# Antibody Fv designs against nitrogen regulatory protein P-II

Target, bacterial nitrogen regulatory protein P-II: MKKLEIVIQPEKLEDLKGILDDCQANGLMITNIMGYGNQKGHKKIYRGAEYSVNLLPKVKVETIVEPDTAEKIIKRVVDEIQTGTYGDGKIFVYEVQDAVRIRTGERGSNAL

Starting Fv, with heavy (HC) and light (LC) chains each numbered sequentially: VH: QVQLVQSGAEVKKPGSSVKVSCKASGYTSTTNETSWVRQAPGQGLEYLGYIFPFLGTTNYNEKFKGRVTITADKSTSTAYMELSSLRSEDTAVYYCARLEINLEIMKRDLVWGQGTMVTVSS VL: DVVMTQSPLSLPVTLGQPASISCRSSQSLLTSNGFNRLNWFQQRPGQSPRRLIYKASNRDSGVPDRFSGSGSGTDFTLKISRVEAEDVGVYYCMQDLETLYTFGQGTKLEIK

Modelled complex:
């Protein structure tokens, strides 16, 4: 099993949900986070003063899927979620040794 | 500028196996998907399957399942397609193809190898 | 498997005249995000295939603007507004909705 951790701009969340639904990914965990990095040039005016903001809102979406489903998701996300720069999102892929459904004790794919 | 260079033409007897190589040169990722497609003389394109080294996954056209094996060597940027139990109807040009990023225009491009003629005859 | 059906299979065309090739899929290629997962390829005599159109209507890099793609769902069309001598070859539609791609039978375009 693979865990996909997909970090994207918040405005891309609905597009990502469409991809995950098309790929029949069961169960999503969605977290609002703040990203720090190469997204320079954001500025704010506060009480007449200008300052730079280097922390930007991002969305982290996590799902655990079989390898062939992970492949579909990765291909679709890379093809459809791009913004024209290489730094605009990341997919982290983790190996998941096992899963257990707390209510039933089901293991592996049956716990998803 | 990525180029895919395939191994040379082969003549095989029925019942034997063939292994075709596809080496990528230039700037490329060793984790990119490599697809394999064949074309019998005077016929259309037929998809065999692919390898996705990033996840270590493969998938094969059901028609060839059990006879085709697709592998990759990340250290040499080389993919391989092996077809076993060859028949005369397996006579075809075999192509590899990879999805690459063209850095000059910042777009994805599908790059094809030159093709490898495999002839199966008595 | 998604079956792709092209028509016509043979297309004789006079230089400078328009050409049109149809492709039909056995199931919809439209994703929930509104993308049609349909590609068009050209194979000139003695050459490897070359992608012309991706996502049904987007021209690939270096493809002349006389080539255009249209359609949605199950029915797609490749048009050449004015056929030139270098357009001789076989044209294939291909679906990439599923990870195992499938091609149409091909349409052989010939001058005259």
């Amino acid at each position: 099993m693979k865990k996909l951790e997909i970090v994207i701009q918040p405005e891309k969340l609905e597009d990502l949900k469409g991809i995950l639904d098309d790929c029949q990914a069961n169960g999503l965990m969605i977290t609002n986070i703040m990203g720090y990095g190469n997204q320079k040039g954001h500025k704010k005016i506060y009480r007449g003063a200008e300052y730079s903001v280097n922390l930007l809102p991002k969305v982290k979406v996590e799902t655990i899927v079989e390898p062939d489903t992970a492949e579909k998701i990765i291909k679709r996300v890379v093809d459809e979620i791009q913004t024209g720069t290489y730094g605009d999102g990341k997919i982290f892929v983790y190996e998941v040794q096992d899963a257990v459904r707390i209510r039933t004790g089901e293991r592996g794919s049956n716990a998803l | 500028q990525v180029q895919l260079v395939q191994s040379g033409a082969e003549v095989k007897k029925p019942g034997s196996s063939v292994k075709v190589s596809c080496k990528a040169s230039g700037y490329t990722s060793t984790t990119n998907e490599t697809s394999w497609v064949r074309q019998a003389p005077g016929q259309g394109l037929e998809y065999l399957g692919y390898i996705f080294p990033f996840l270590g996954t493969t998938n094969y056209n059901e028609k060839f399942k059990g006879r085709v094996t697709i592998t990759a060597d990340k250290s040499t940027s080389t993919a391989y397609m092996e077809l076993s139990s060859l028949r005369s109807e397996d006579t075809a040009v075999y192509y590899c193809a990879r999805l690459e990023i063209n850095l000059e225009i910042m777009k994805r491009d599908l790059v094809w190898g030159q093709g490898t003629m495999v002839t199966v005859s008595s | 498997d998604v079956v792709m059906t092209q028509s016509p299979l043979s297309l004789p065309v006079t230089l400078g005249q328009p050409a049109s090739i149809s492709c039909r899929s056995s199931q919809s290629l439209l994703t929930s995000n509104g993308f049609n997962r349909l590609n068009w390829f050209q194979q000139r005599p003695g050459q490897s295939p070359r992608r012309l159109i991706y996502k049904a209507s987007n021209r690939d890099s270096g493809v002349p603007d006389r080539f255009s793609g249209s359609g949605s769902g199950t029915d797609f069309t490749l048009k050449i507004s004015r056929v030139e001598a270098e357009d001789v070859g076989v044209y294939y539609c291909m679906q990439d909705l599923e990870t195992l791609y499938t091609f149409g039978q091909g349409t052989k375009l010939e001058i005259k």

All structures and binding effects below were inferred by computation, not observed in experiments.

## Design 1

Once histidine in place of HC Leu55, serine in place of HC Met106 and tyrosine in place of LC Asn33 were adopted, the Fv was predicted to bind more loosely than its parent, the starting sequence.

HC Leu55 (CDR-H2) had rested against target Ala70, Glu71, Ile74 and Val93, while LC Asn33 (CDR-L1) hydrogen-bonded to target Glu80 and the Asp15 backbone. The variant could not be placed reliably, so its contacts were unknown.

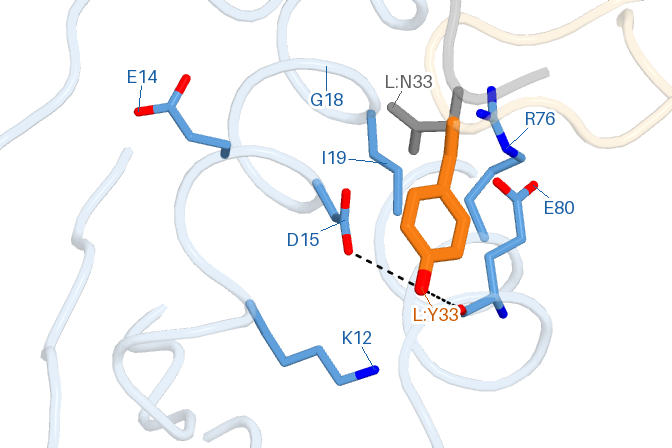
Tyrosine (orange) in place of LC Asn33 (gray), with target residues including Asp15 and Glu80 in blue. Throughout, dashed lines are the polar contacts of just the one model drawn; the text counts only contacts that most of the models share.

## Design 2

Carrying valine in place of HC Thr57, aspartate in place of HC Glu100 and tyrosine in place of LC Arg37, the modelled complex appeared more stable than the parent.

LC Arg37 (CDR-L1) had formed salt bridges with target Asp79 and Glu80, but sat near the target's positive Arg76. Tyrosine packed against all three and hydrogen-bonded to the acids, plausibly relieving repulsion. HC Val57 (CDR-H2) traded a hydrogen bond to target Glu71 for contact with Pro67, and HC Asp100 made no lasting contact. The substitutions were carried forward together.

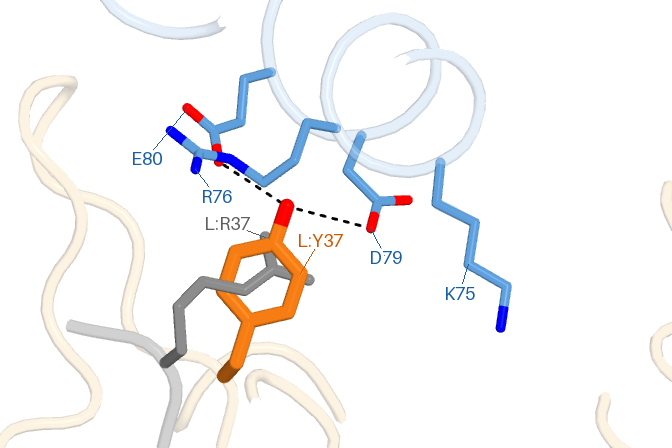
Tyrosine in place of LC Arg37, with target Arg76, Asp79 and Glu80.

## Design 3

With phenylalanine in place of HC Tyr50, tryptophan in place of LC Tyr37 and arginine in place of LC Tyr101, predicted engagement of the target was far worse than the parent's.

Without the tyrosine hydroxyls, HC Phe50 (CDR-H2) lost the hydrogen bond to target Glu71, and LC Trp37 the one to Asp79. LC Arg101 (CDR-L3) paired with target Glu71 but put positive charge beside Lys75, to which the tyrosine had hydrogen-bonded.

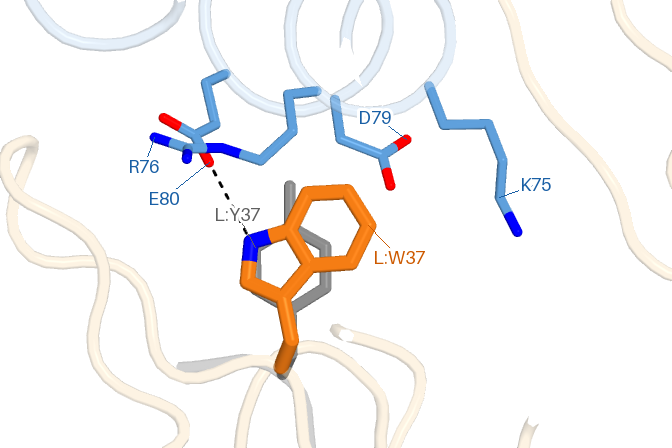
Tryptophan in place of LC Tyr37, with target Arg76, Asp79 and Glu80.

## Design 4

Once asparagine in place of HC Thr34 and leucine in place of LC Thr99 were adopted, the Fv was predicted to bind more tightly.

LC Thr99 (CDR-L3) had only grazed target Lys72; the larger leucine also brushed Asp68, Glu71 and Lys75, perhaps covering the helix better. HC Asn34 (CDR-H1) made no lasting contact. Target Lys75 exchanged its bonds with HC Glu33 and LC Tyr101 for bonds with LC Asp96. This design became the parent.

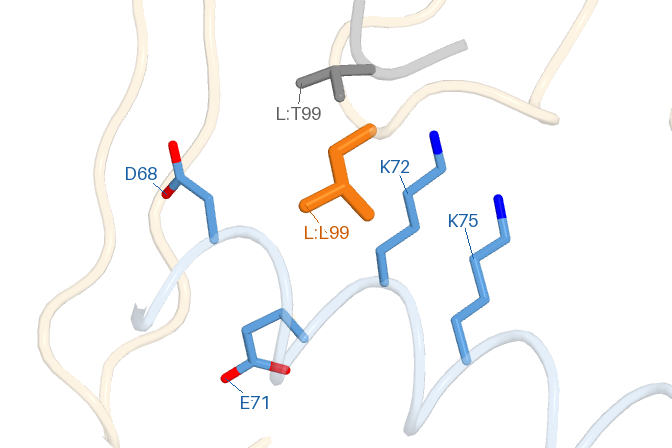
Leucine in place of LC Thr99, with target Asp68, Glu71, Lys72 and Lys75.

## Design 5

Carrying lysine in place of HC Phe52, histidine in place of HC Arg108 and asparagine in place of LC Tyr37, the modelled complex appeared far less stable than the parent.

HC Lys52 (CDR-H2) gained a salt bridge to target Glu71, and HC His108 (CDR-H3) a hydrogen bond to Asp79. The short LC Asn37, however, scarcely reached target Lys75, Asp79 and Glu80. Losing tyrosine's packing and hydrogen bonds may have outweighed the gains.

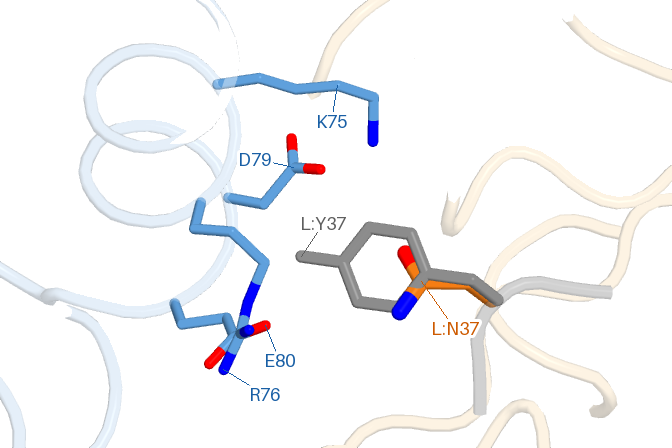
Asparagine in place of LC Tyr37, with target Lys75, Asp79 and Glu80.

## Design 6

With valine in place of both HC Thr31 and LC Leu30, the target was predicted to be engaged about as well as by the parent.

Neither position, in CDR-H1 and CDR-L1 respectively, held a lasting contact before or after. The pose shifted, and gains elsewhere apparently balanced losses. The parent was retained.

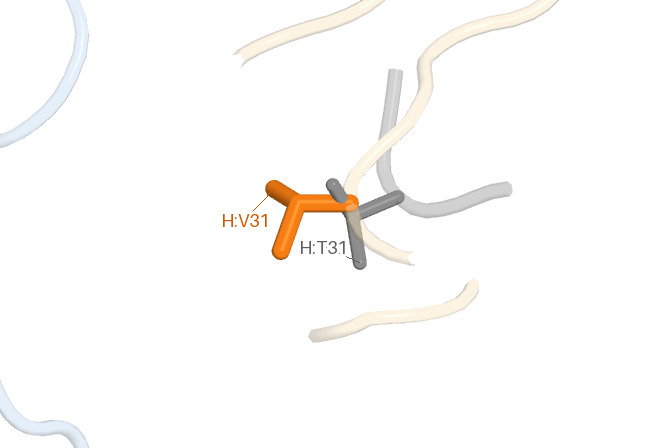
Valine in place of HC Thr31, with no target residue near enough to draw.

## Design 7

Once leucine in place of HC Phe52 and tryptophan in place of LC Phe35 were adopted, the Fv was predicted to bind far more loosely.

HC Leu52 still lay against target Glu71, and LC Trp35 (CDR-L1) against Glu80. LC Thr31 lost its hydrogen bond to target Glu80, and HC Val57 its contact with Asp68, but these changes hardly explained so large a drop.

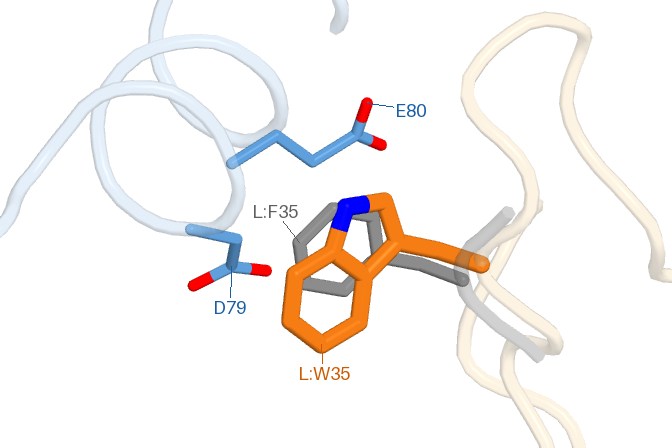
Tryptophan in place of LC Phe35, with target Asp79 and Glu80.

## Design 8

Carrying threonine in place of both LC Ser32 and LC Tyr37, and valine in place of LC Leu97, the modelled complex appeared less stable than the parent.

LC Ser32 (CDR-L1) had hydrogen-bonded to the target's Gly18 backbone and, through side chain and backbone, to Asp22. Threonine kept only the side-chain bond to Asp22. LC Thr37 merely grazed target Asp79, and LC Val97 (CDR-L3) lost leucine's faint contacts, suggesting a generally thinner LC interface.

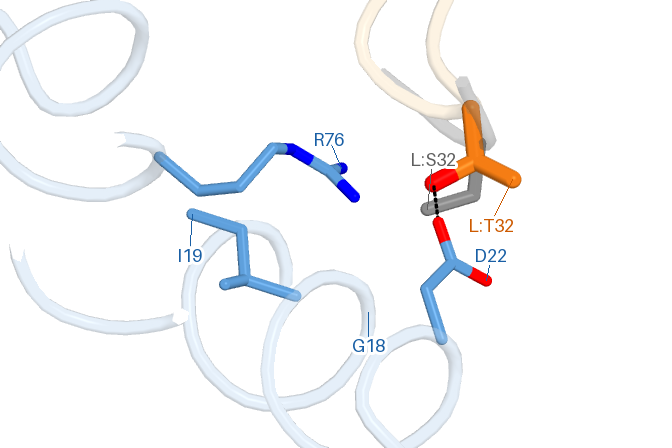
Threonine in place of LC Ser32, with target Gly18 and Asp22.

## Design 9

With phenylalanine in place of HC Tyr50 and aspartate in place of LC Asn33, predicted engagement was far worse than the parent's.

No dependable pose emerged. HC Tyr50 had no lasting contact in this parent, whereas LC Asn33 bridged target Asp15 and Glu80. Aspartate lacks the amide's hydrogen-bond donor and would bring negative charge between those acids, a plausible but unconfirmed cause.

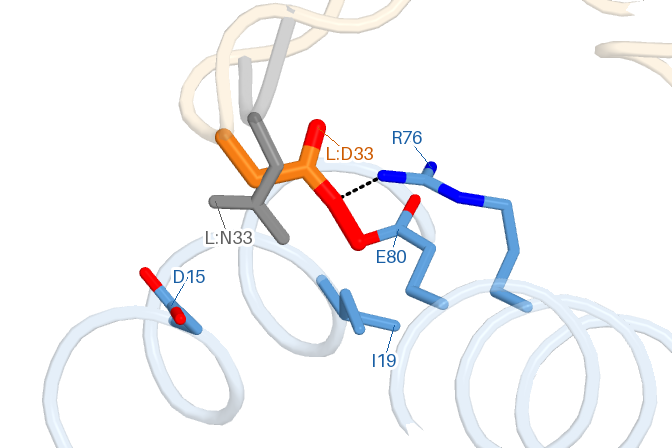
Aspartate in place of LC Asn33, with target Asp15 and Glu80.

## Design 10

Once methionine in place of LC Asn33, isoleucine in place of LC Asp96 and phenylalanine in place of LC Tyr101 were adopted, the Fv was predicted to bind far more loosely.

The variant's placement was too uncertain to assign contacts. Presumably, nonpolar side chains could replace neither the hydrogen bonds of LC Asn33 nor the salt bridge from LC Asp96 (CDR-L3) to target Lys75.

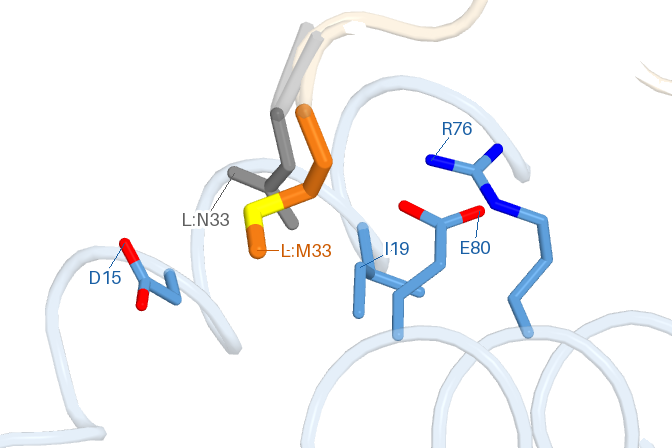
Methionine in place of LC Asn33, with target Asp15, Ile19 and Glu80.

## Design 11

Carrying valine in place of HC Thr31 and aspartate in place of both HC Glu33 and HC Leu99, the modelled complex appeared more stable than the parent.

None of the replaced residues had consistently touched the target in the parent. HC Asp33 (CDR-H1) took over the salt bridge to target Lys75 from LC Asp96, despite lying near the target's negative Glu71. HC Tyr50 hydrogen-bonded to that glutamate and HC Phe54 met target Val93, suggesting a better-seated HC. HC Val31 and HC Asp99 (CDR-H3) made no lasting contact, though indirect effects remained possible. All three substitutions entered the parent.

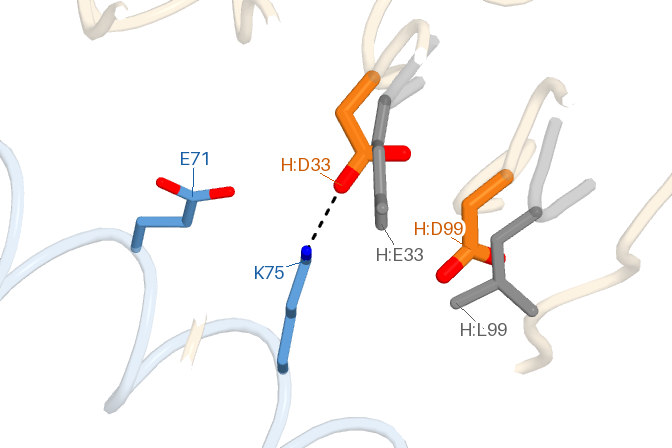
Aspartate in place of HC Glu33 and HC Leu99, with target Glu71 and Lys75.

## Design 12

With valine in place of HC Phe52, isoleucine in place of HC Leu55 and serine in place of LC Tyr37, predicted engagement was worse than the parent's.

LC Ser37, probably too short, kept none of tyrosine's contacts. HC Val52 still touched target Glu71, while HC Ile55 gave up Ala70 and Ile74 for Pro67 and a backbone hydrogen bond to Lys2. HC Asp99 gained a salt bridge to target Lys75, but HC Tyr50 released Glu71.

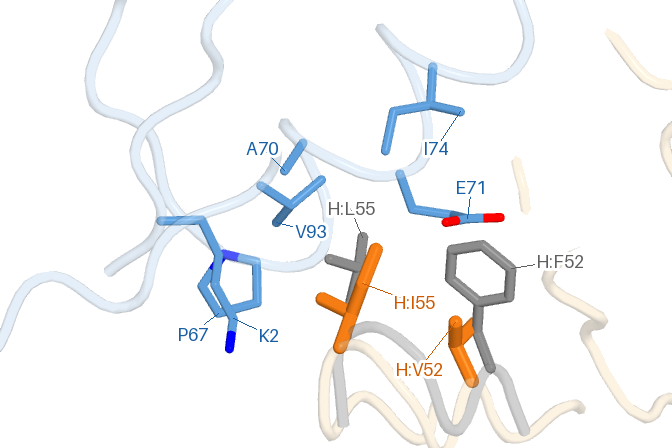
Isoleucine in place of HC Leu55 and valine in place of HC Phe52, with target Lys2, Pro67, Glu71 and Ile74.

## Design 13

Once valine in place of HC Tyr50, isoleucine in place of LC Asn33 and leucine in place of LC Phe35 were adopted, the Fv was predicted to bind far more loosely.

HC Val50 no longer reached target Glu71. LC Ile33 lay against target Asp15, Ile19 and Glu80 without asparagine's hydrogen bonds, and LC Leu35 stayed against Glu80. Packing alone seemed a poor replacement for polar bonds on this acidic surface.

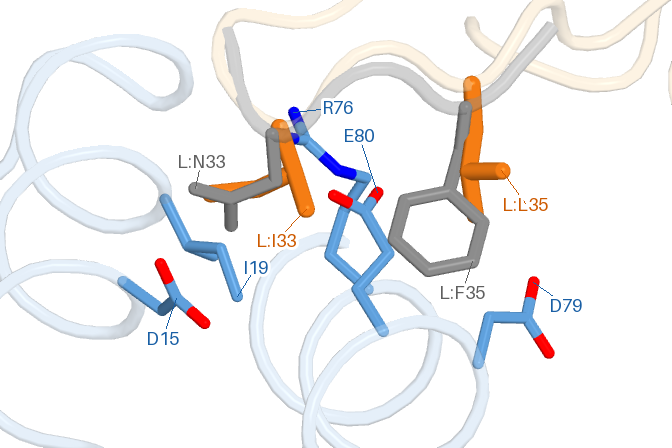
Isoleucine in place of LC Asn33 and leucine in place of LC Phe35, with target Asp15, Ile19 and Glu80.

## Design 14

Carrying tyrosine in place of HC Leu55 and tryptophan in place of LC Glu98, the modelled complex appeared far less stable than the parent.

LC Trp98 (CDR-L3) forfeited a salt bridge to target Lys72 and found no lasting contact. HC Tyr55 reached target Val93 but left Ala70 and Ile74, and HC Tyr50 lost Glu71. The missing charge pair, the altered CDR-H2 fit or both could have been responsible.

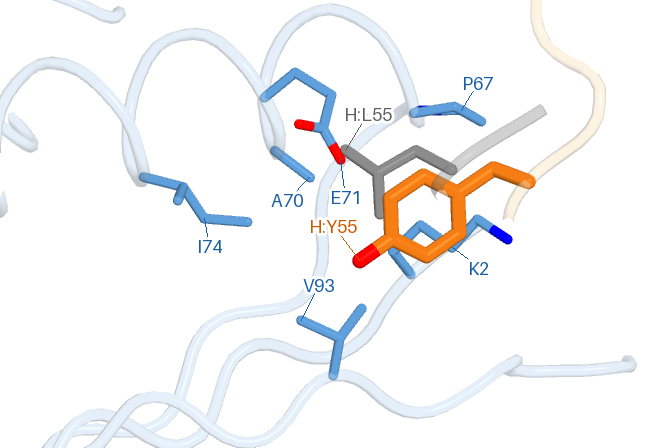
Tyrosine in place of HC Leu55, with target Ala70, Glu71, Ile74 and Val93.

## Design 15

With isoleucine in place of HC Leu103 and histidine in place of LC Phe35, predicted engagement was worse than the parent's.

HC Ile103 (CDR-H3) settled against target Lys90 and Ile91, where leucine had only skimmed the surface, and LC His35 remained against Glu80. The cost may have been indirect: LC Thr31 lost its hold on target Glu80, and HC Leu55 on Ile74.

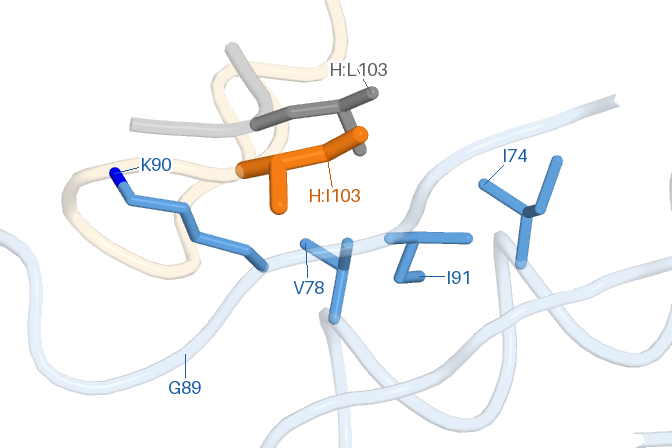
Isoleucine in place of HC Leu103, with target Val78, Lys90 and Ile91.

## Design 16

Once glutamate in place of HC Asp33, threonine in place of HC Asn34 and arginine in place of LC Tyr37 were adopted, the Fv was predicted to bind more loosely.

Each substitution restored a starting residue. HC Glu33 kept the salt bridge to target Lys75, and HC Thr34 made no lasting contact. LC Arg37 paired with target Asp79 and Glu80 but again sat near Arg76, while LC Lys55 (CDR-L2) lost its own bridge to Asp79. This was consistent with neutral tyrosine better suiting a patch of mixed charge.

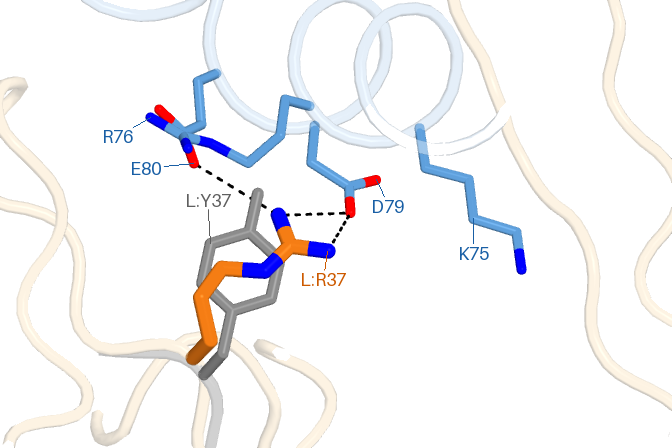
Arginine in place of LC Tyr37, with target Arg76, Asp79 and Glu80.

## Design 17

Carrying leucine in place of HC Met106, arginine in place of LC Phe35 and glutamate in place of LC Tyr37, the modelled complex appeared far less stable than the parent.

HC Leu106 (CDR-H3) extended its contact beyond target Val78 to Val77, Ile81 and Gly89 through Ile91. LC Arg35 touched target Glu80 without forming a salt bridge. LC Glu37 paired with target Arg76 but faced the negative Glu80 and lacked tyrosine's hydrogen bonds, which probably outweighed the extra packing.

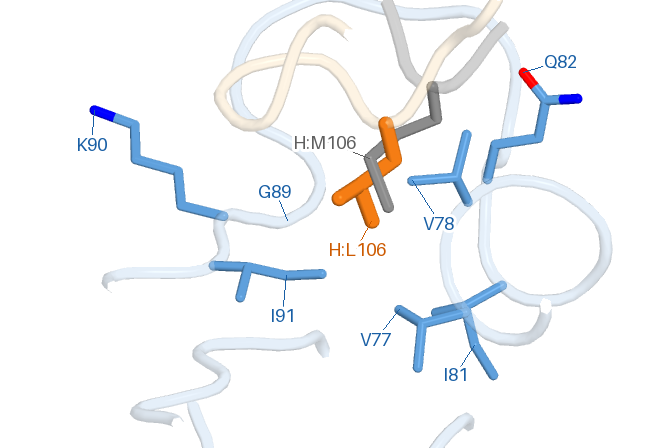
Leucine in place of HC Met106, with target Val77, Val78, Ile81 and Ile91.

## Final design

Design 11 was the best overall: VH: QVQLVQSGAEVKKPGSSVKVSCKASGYTSTVNDNSWVRQAPGQGLEYLGYIFPFLGVTNYNEKFKGRVTITADKSTSTAYMELSSLRSEDTAVYYCARDDINLEIMKRDLVWGQGTMVTVSS VL: DVVMTQSPLSLPVTLGQPASISCRSSQSLLTSNGFNYLNWFQQRPGQSPRRLIYKASNRDSGVPDRFSGSGSGTDFTLKISRVEAEDVGVYYCMQDLELLYTFGQGTKLEIK

It carried HC Val31, Asp33, Asn34, Val57, Asp99 and Asp100, together with LC Tyr37 and Leu99. It was predicted to bind far better than the starting Fv, through a confidently modelled interface.

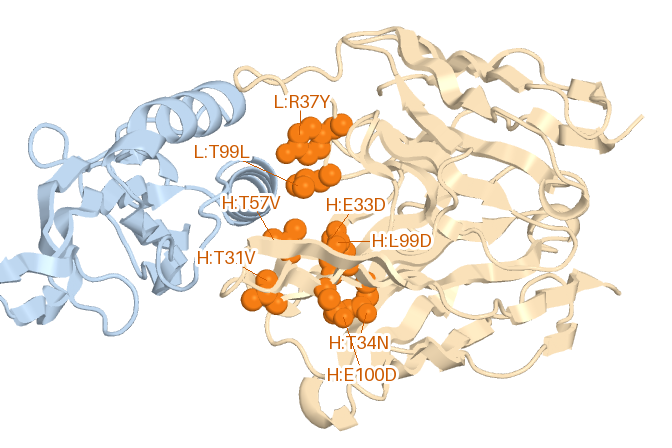
The final complex, with the target pale blue, the Fv pale orange and side chains that differ from the start as orange spheres.

## What the target wants from a binder

Substitutions always came in groups, so preferences at single positions remained inferences. The predictions favored matching the mixed charges along the target helix from Pro67 to Glu80. In CDR-L1, that meant neutral hydrogen-bond donors: LC Tyr37 reaching target Asp79 and Glu80, LC Asn33 bridging Asp15 and Glu80, and the small LC Ser32 at Gly18 and Asp22, with LC Phe35 packed alongside.

They also favored acidic HC Asp33 and LC Glu98 opposite target Lys75 and Lys72, basic LC Lys55 and HC Arg108 opposite Asp79, and the HC Tyr50 hydroxyl at Glu71. Nonpolar HC Phe52, HC Leu55, HC Val57 and LC Leu99 covered the start of the helix.

The predictions disfavored designs with short, charged or bulkier residues in place of LC Tyr37, acidic or hydrophobic ones in place of LC Asn33, or any tested replacement of LC Phe35, HC Tyr50, HC Phe52 or HC Leu55. Extra salt bridges or packing elsewhere did not rescue designs that gave up the hydrogen bonds of LC Tyr37.